# Substitutions in a minibinder against acylphosphatase

The target is acylphosphatase from a Gammaproteobacteria bacterium.

Target sequence: MICKKCLVSGRVQGVFYRHTAARRAQELGVSGYAHNLADGRVEVLACGEDAAVSAFVKWLWIGSSGCRVTAVEVTDAAVDALQASAGFHTK

Starting binder sequence: SNLLDQIYDVAEDVWNHAKREARRKGITPKDPLLTAIEAMERLIKDPEVDEEIRRQLKDNRKEIEEILREMYRRQ

Predicted starting complex, target first:
Amino acid sequence: MICKKCLVSGRVQGVFYRHTAARRAQELGVSGYAHNLADGRVEVLACGEDAAVSAFVKWLWIGSSGCRVTAVEVTDAAVDALQASAGFHTK
Amino acid sequence: SNLLDQIYDVAEDVWNHAKREARRKGITPKDPLLTAIEAMERLIKDPEVDEEIRRQLKDNRKEIEEILREMYRRQ
Repeated sequence: MICKKCLVSGRVQGVFYRHTAARRAQELGVSGYAHNLADGRVEVLACGEDAAVSAFVKWLWIGSSGCRVTAVEVTDAAVDALQASAGFHTK
Repeated sequence: SNLLDQIYDVAEDVWNHAKREARRKGITPKDPLLTAIEAMERLIKDPEVDEEIRRQLKDNRKEIEEILREMYRRQ
């Protein structure tokens, strides 16, 4: 069980990026969240098995059909058991 | 995940999409709420929009419009 915090830059708001991310996370068994930041980025927390989180973080560069990702900044995050078991939310 | 949270996030993306459309056209909408509702209608018809998103826009139209109205009040 690992957690990664990702800051996604580009045209990533108003293109259903968070919704598409939630679907991909569900397919991979990844929990966490995706939410819009005031500066136009999307903040993503991804928690799960190492291989699943790694695949999901690679997918963050692809995104939804209408997006254009220019950066994904990845940092380690503390494992929170309640967050890890709560599914994936797009707040 | 929570269906209501998904509906809120879809509505926010409709709102942000409408703002980007207006900015791209160089206009400031006189009625931003109506502009966002009209943007939703265009998204429903847009072939690039994922079918699941299109279905949510159709199935949850009333809920999305109410959220858009709330977002307008916060302006």

All structures and binding effects described here are computational predictions, not laboratory measurements.

## Helix 1 opposite target Phe16 and Arg18

Problem: The starting binder is the first parent sequence. What happens when it receives E12F in helix 1 and I53V in helix 3?

Solution: Predicted binding is greatly reduced. In the parent sequence, Glu12 forms a salt bridge with target Arg18, and Ile53 rests against target Phe16 and His19. The mutant cannot be placed reliably on the target, and either the lost charge or the smaller hydrophobic side chain could be responsible.

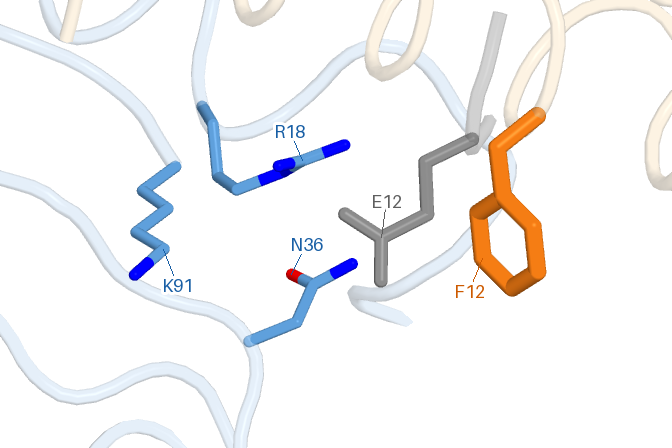
E12F near target Arg18, Asn36 and Lys91, with the old side chain gray, the new one orange and target residues blue. Throughout, dashed lines are the polar contacts of just the one model drawn; a bond that most other predictions lack is treated as absent in the text.

Problem: How does D13R, in helix 1, affect the interaction?

Solution: It is predicted to be strongly deleterious. Binder Asp13 lies against target Gly14 and Phe16, hydrogen-bonds to their backbone and pairs with target Arg18. With arginine, no dependable binding mode emerges, plausibly because a long cation cannot replace a compact acceptor of hydrogen bonds.

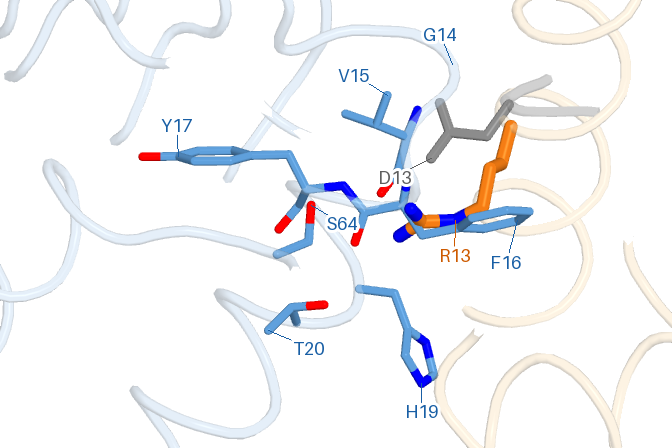
D13R, overlaid on the parent's pose, near target Gly14, Val15, Phe16 and Tyr17.

Problem: What follows from combining D9A and D13L in helix 1?

Solution: The modelled interaction gets much weaker, and its geometry becomes uncertain. Binder Asp9 ordinarily forms a salt bridge with target Arg18 and hydrogen bonds with target Arg18, Thr90 and Lys91. Its carboxylate and that of Asp13 disappear together, so their contributions cannot be separated.

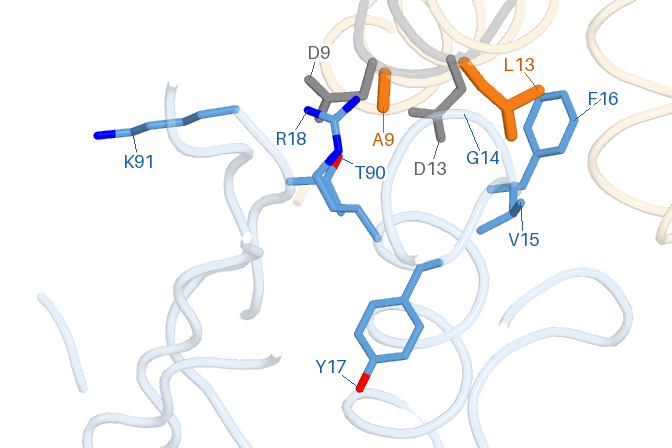
D9A and D13L, overlaid on the parent's pose, near target Gly14, Phe16, Arg18, Thr90 and Lys91.

Problem: What does D13A do alone?

Solution: It is expected to reduce affinity sharply, leaving no well-defined complex. Alanine adds neither bulk nor positive charge, which suggests that losing the aspartate's backbone hydrogen bonds and salt bridge is damaging in itself.

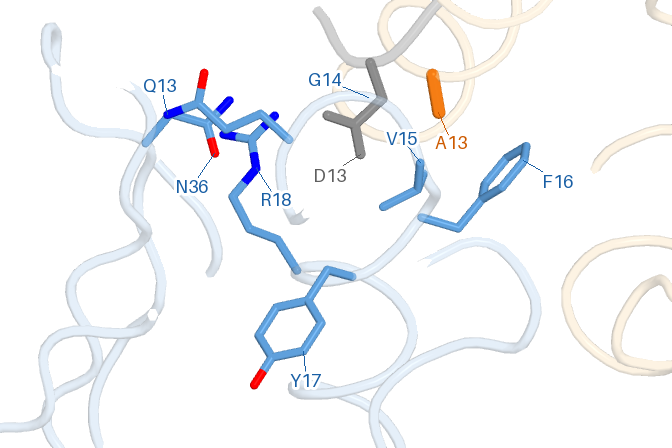
D13A beside target Gly14, Val15, Phe16 and Arg18.

## Both ends of helix 1 and the face of helix 3

Problem: What is the effect of S1M, at the binder's amino terminus?

Solution: Predicted binding is essentially unchanged. Serine only grazes target Phe88 and His89, whereas methionine settles against target Ala22 and Thr90. Meanwhile, binder Asp9 loses its contacts with target Lys91, perhaps offsetting the gain. Ser1 stays.

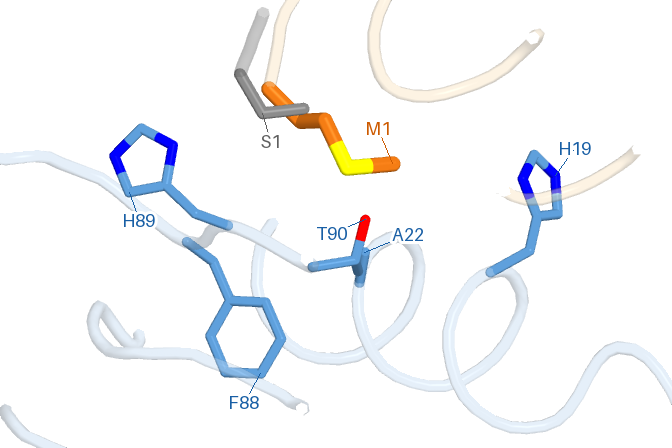
S1M near target Ala22, Phe88, His89 and Thr90.

Problem: How does the charge reversal R24E, late in helix 1, fare?

Solution: It is predicted to be beneficial. Binder Arg24 has no lasting target contact, but glutamate forms a salt bridge with target Arg11. Binder Arg20 also lies near that arginine, so an acid probably suits this positive neighborhood. Although binder Asp9 loses its hydrogen bond to the target's Lys91 backbone, R24E joins the parent sequence.

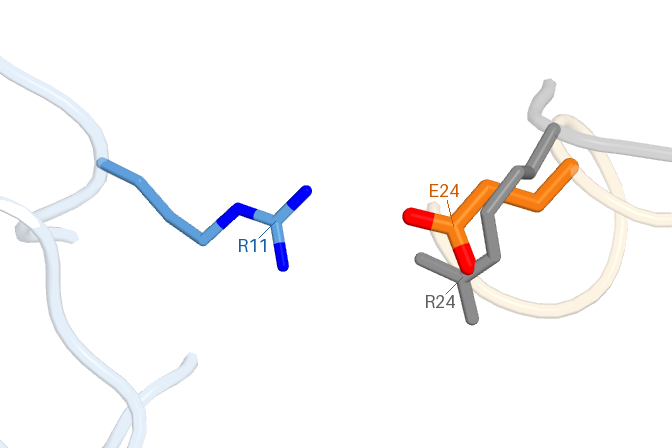
R24E with target Arg11.

Problem: What results from D9E in helix 1 together with I53Q in helix 3?

Solution: Predicted binding falls steeply, and the mutant has no trustworthy placement. Glutamate preserves the charge facing target Arg18 but reaches farther, while glutamine puts a polar amide where isoleucine meets target Phe16 and His19. Either could disturb the fit.

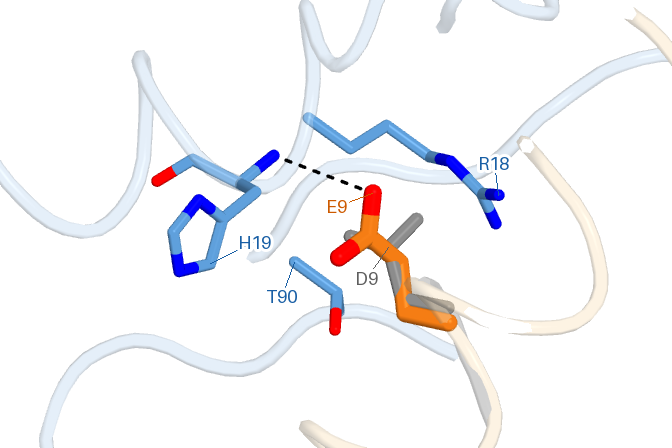
D9E near target Arg18, His19 and Thr90.

Problem: Does D59N, in helix 3, alter the interaction?

Solution: The substitution is predicted to be neutral and is not retained. Neither aspartate nor asparagine steadily touches the target, so this charge appears to matter little.

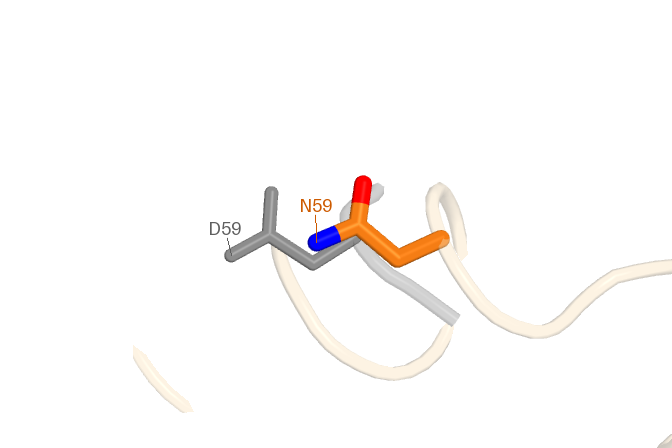
D59N, with no target residue close enough to draw.

Problem: What does N2F do at the start of helix 1?

Solution: It is expected to reduce affinity. Binder Asn2 has no consistent partner in the parent sequence, while phenylalanine leans on target His89. That added contact does not explain the decline.

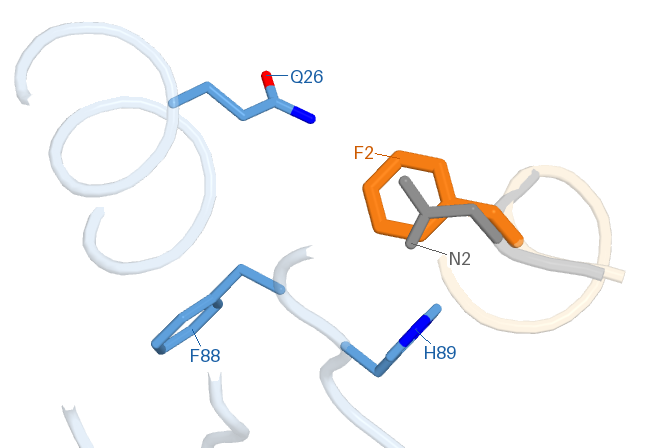
N2F near target Gln26, Phe88 and His89.

## Around target Arg18, Ser65 and His19

Problem: How does the helix 1 mutant E12K compare with the parent sequence?

Solution: The modelled interaction gets weaker. The salt bridge from binder Glu12 to target Arg18 gives way to a glancing contact between two positive residues. A new hydrogen bond from binder Gln56 to target His19 apparently fails to compensate.

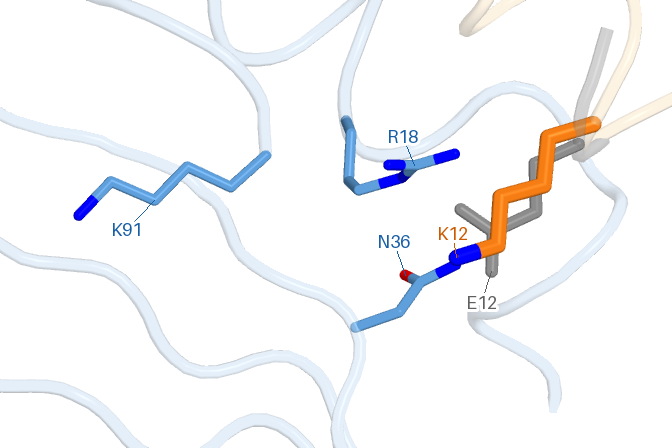
E12K near target Arg18, Asn36 and Lys91.

Problem: What happens with E24R in helix 1 and E48F in the loop before helix 3?

Solution: Predicted binding is reduced. Restoring Arg24 removes the salt bridge to target Arg11, a likely cause given the R24E result. Binder Glu48 only brushes target Ser65 in this parent, and Phe48 hydrogen-bonds to it through the binder backbone, but the separate effect of E48F is unknown.

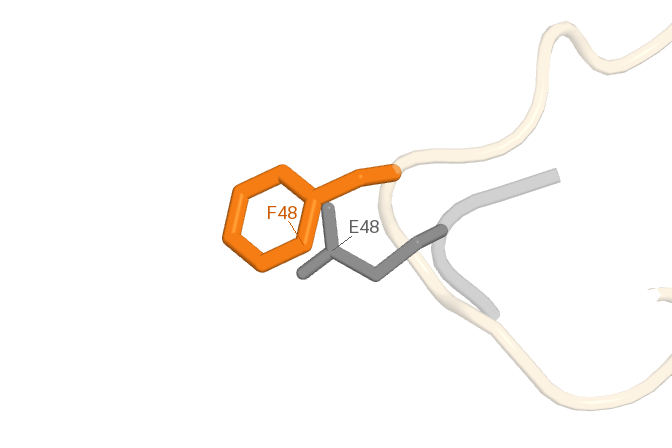
E48F, with no target residue near enough to show.

Problem: What is the effect of Q56F in helix 3?

Solution: It is expected to enhance affinity greatly, and it enters the parent sequence. Both side chains lie against target His19, but an aromatic ring probably offers the imidazole a broader, flatter surface. Elsewhere, binder Asp50 gains hydrogen bonds with target Ser65, which may contribute, while binder Glu52 loses contact with His19.

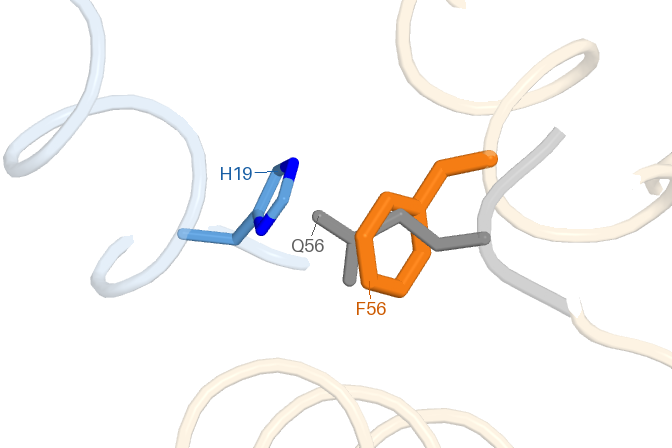
Q56F with target His19.

## Along helix 1, helix 2 and the loop facing target Ser65

Problem: How does A18L, in the binder's helix 1, fare?

Solution: It is predicted to be highly deleterious. Neither residue maintains contact with the target, so the interface offers no direct explanation. The larger leucine might disturb the binder's own helix packing.

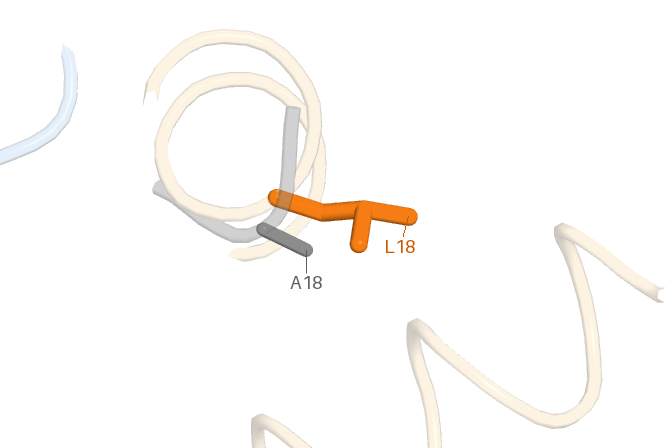
A18L, with no target residue within drawing range.

Problem: What comes of pairing V14E in helix 1 with the loop substitution E48T?

Solution: The modelled interaction becomes far weaker, with no reliable docking arrangement. Binder Val14 sits against target Phe16, where a charged group would probably be costly to bury. Binder Glu48 bonds to target Ser65 through its backbone, which threonine could also do. V14E is thus the likelier cause, though it is not tested alone.

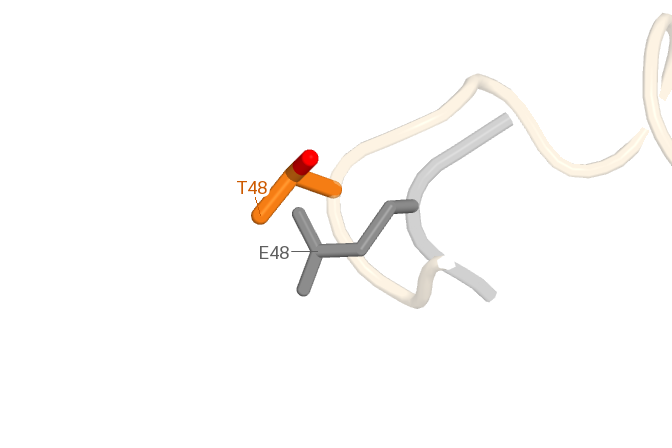
E48T, with no target residue close enough to appear.

Problem: What do D5E and D9S, both in helix 1, do together?

Solution: Predicted binding is improved, and both pass into the parent sequence. Binder Asp5 scarcely reaches target Thr90, whereas Glu5 hydrogen-bonds to it through the binder backbone and also touches and hydrogen-bonds to target His89. Binder Ser9 gives up the salt bridge with target Arg18, keeps its own backbone's hydrogen bond to that residue and gains one to Thr90. This polar network seems to outweigh the lost charge pair, but neither substitution can take sole credit.

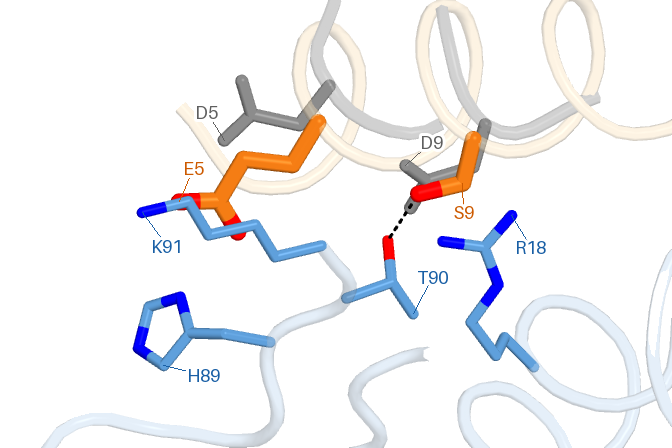
D5E and D9S near target Arg18, His89, Thr90 and Lys91.

Problem: How does E12R in helix 1 combine with E48P in the loop?

Solution: The pair is expected to reduce affinity severely. Binder Arg12 replaces a salt bridge with a like charge beside target Arg18. Pro48, which constrains the backbone and lacks an amide hydrogen, loses the bond to target Ser65. Both changes may contribute.

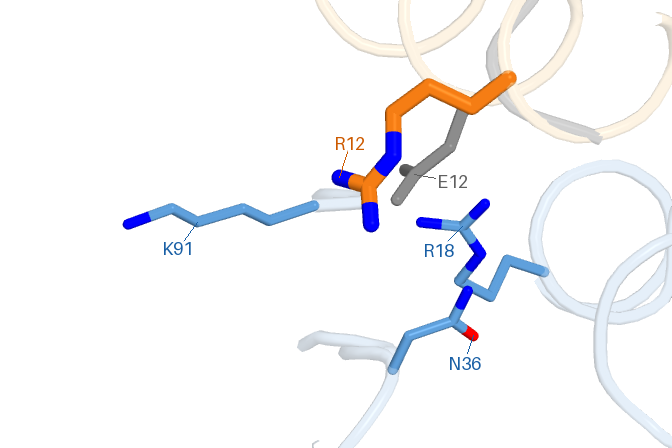
E12R near target Arg18, Asn36 and Lys91.

Problem: What follows from D13K in helix 1 plus F56A in helix 3?

Solution: Predicted binding is drastically reduced, and no convincing complex forms. Lysine reverses the charge facing target Arg18 and cannot accept the aspartate's hydrogen bonds, while alanine removes the ring against target His19. Earlier single mutants make both plausible causes.

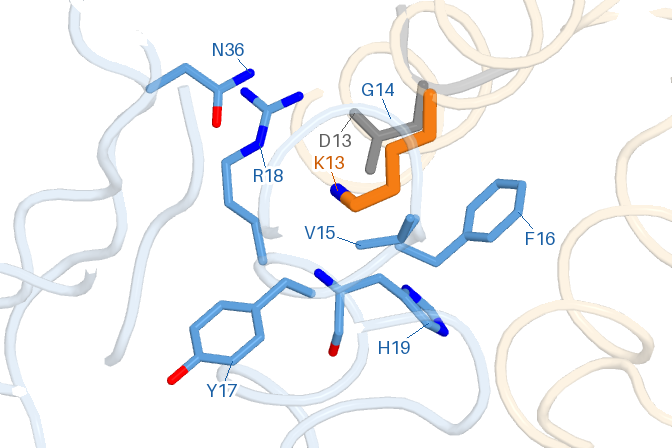
D13K, overlaid on the parent's pose, near target Gly14, Phe16 and Arg18.

Problem: What does T35A do in helix 2?

Solution: The modelled interaction stays about the same, consistent with neither residue engaging the target. The parent sequence keeps Thr35.

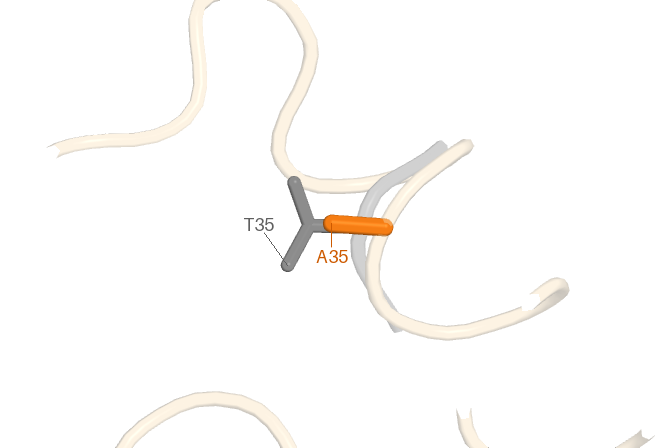
T35A, with no target residue near enough to draw.

## The whole interface

The best design carries D5E, D9S, R24E and Q56F, and its predicted binding is much stronger than that of the starting binder.

Final sequence: SNLLEQIYSVAEDVWNHAKREAREKGITPKDPLLTAIEAMERLIKDPEVDEEIRRFLKDNRKEIEEILREMYRRQ

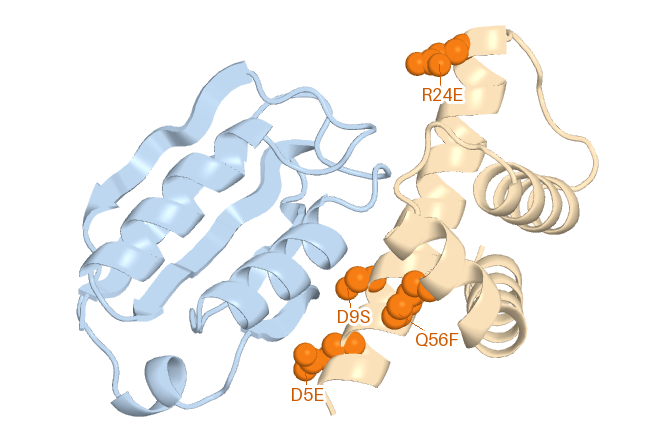
The final complex, with the target pale blue, the binder pale orange and side chains that differ from the start as orange spheres.

The predictions favor acids facing the target's arginines. Binder Asp13 pairs with target Arg18 and grips the backbone of target Gly14 and Phe16, and every mutant lacking it fares far worse. Binder Glu12 also pairs with Arg18, and binder Glu24 with target Arg11. Binder Glu52 pairs with target Arg23, although it is never varied.

Around target Phe16 and His19, the favored surface is nonpolar: binder Val10, Val14, Leu43, Ile53 and Phe56, of which only the last is tested by a single substitution. At the edges, the predictions favor hydrogen bonding, from binder Glu5 and Ser9 together to the target strand bearing His89 and Thr90, and from binder Asp50 and the Glu48 backbone to target Ser65.

They argue against replacing binder Asp13, placing positive charge at binder positions 12 or 24, and introducing Leu18 or Phe2. On the less certain evidence of paired substitutions, they also discourage polar residues at binder positions 14 and 53 and proline at 48.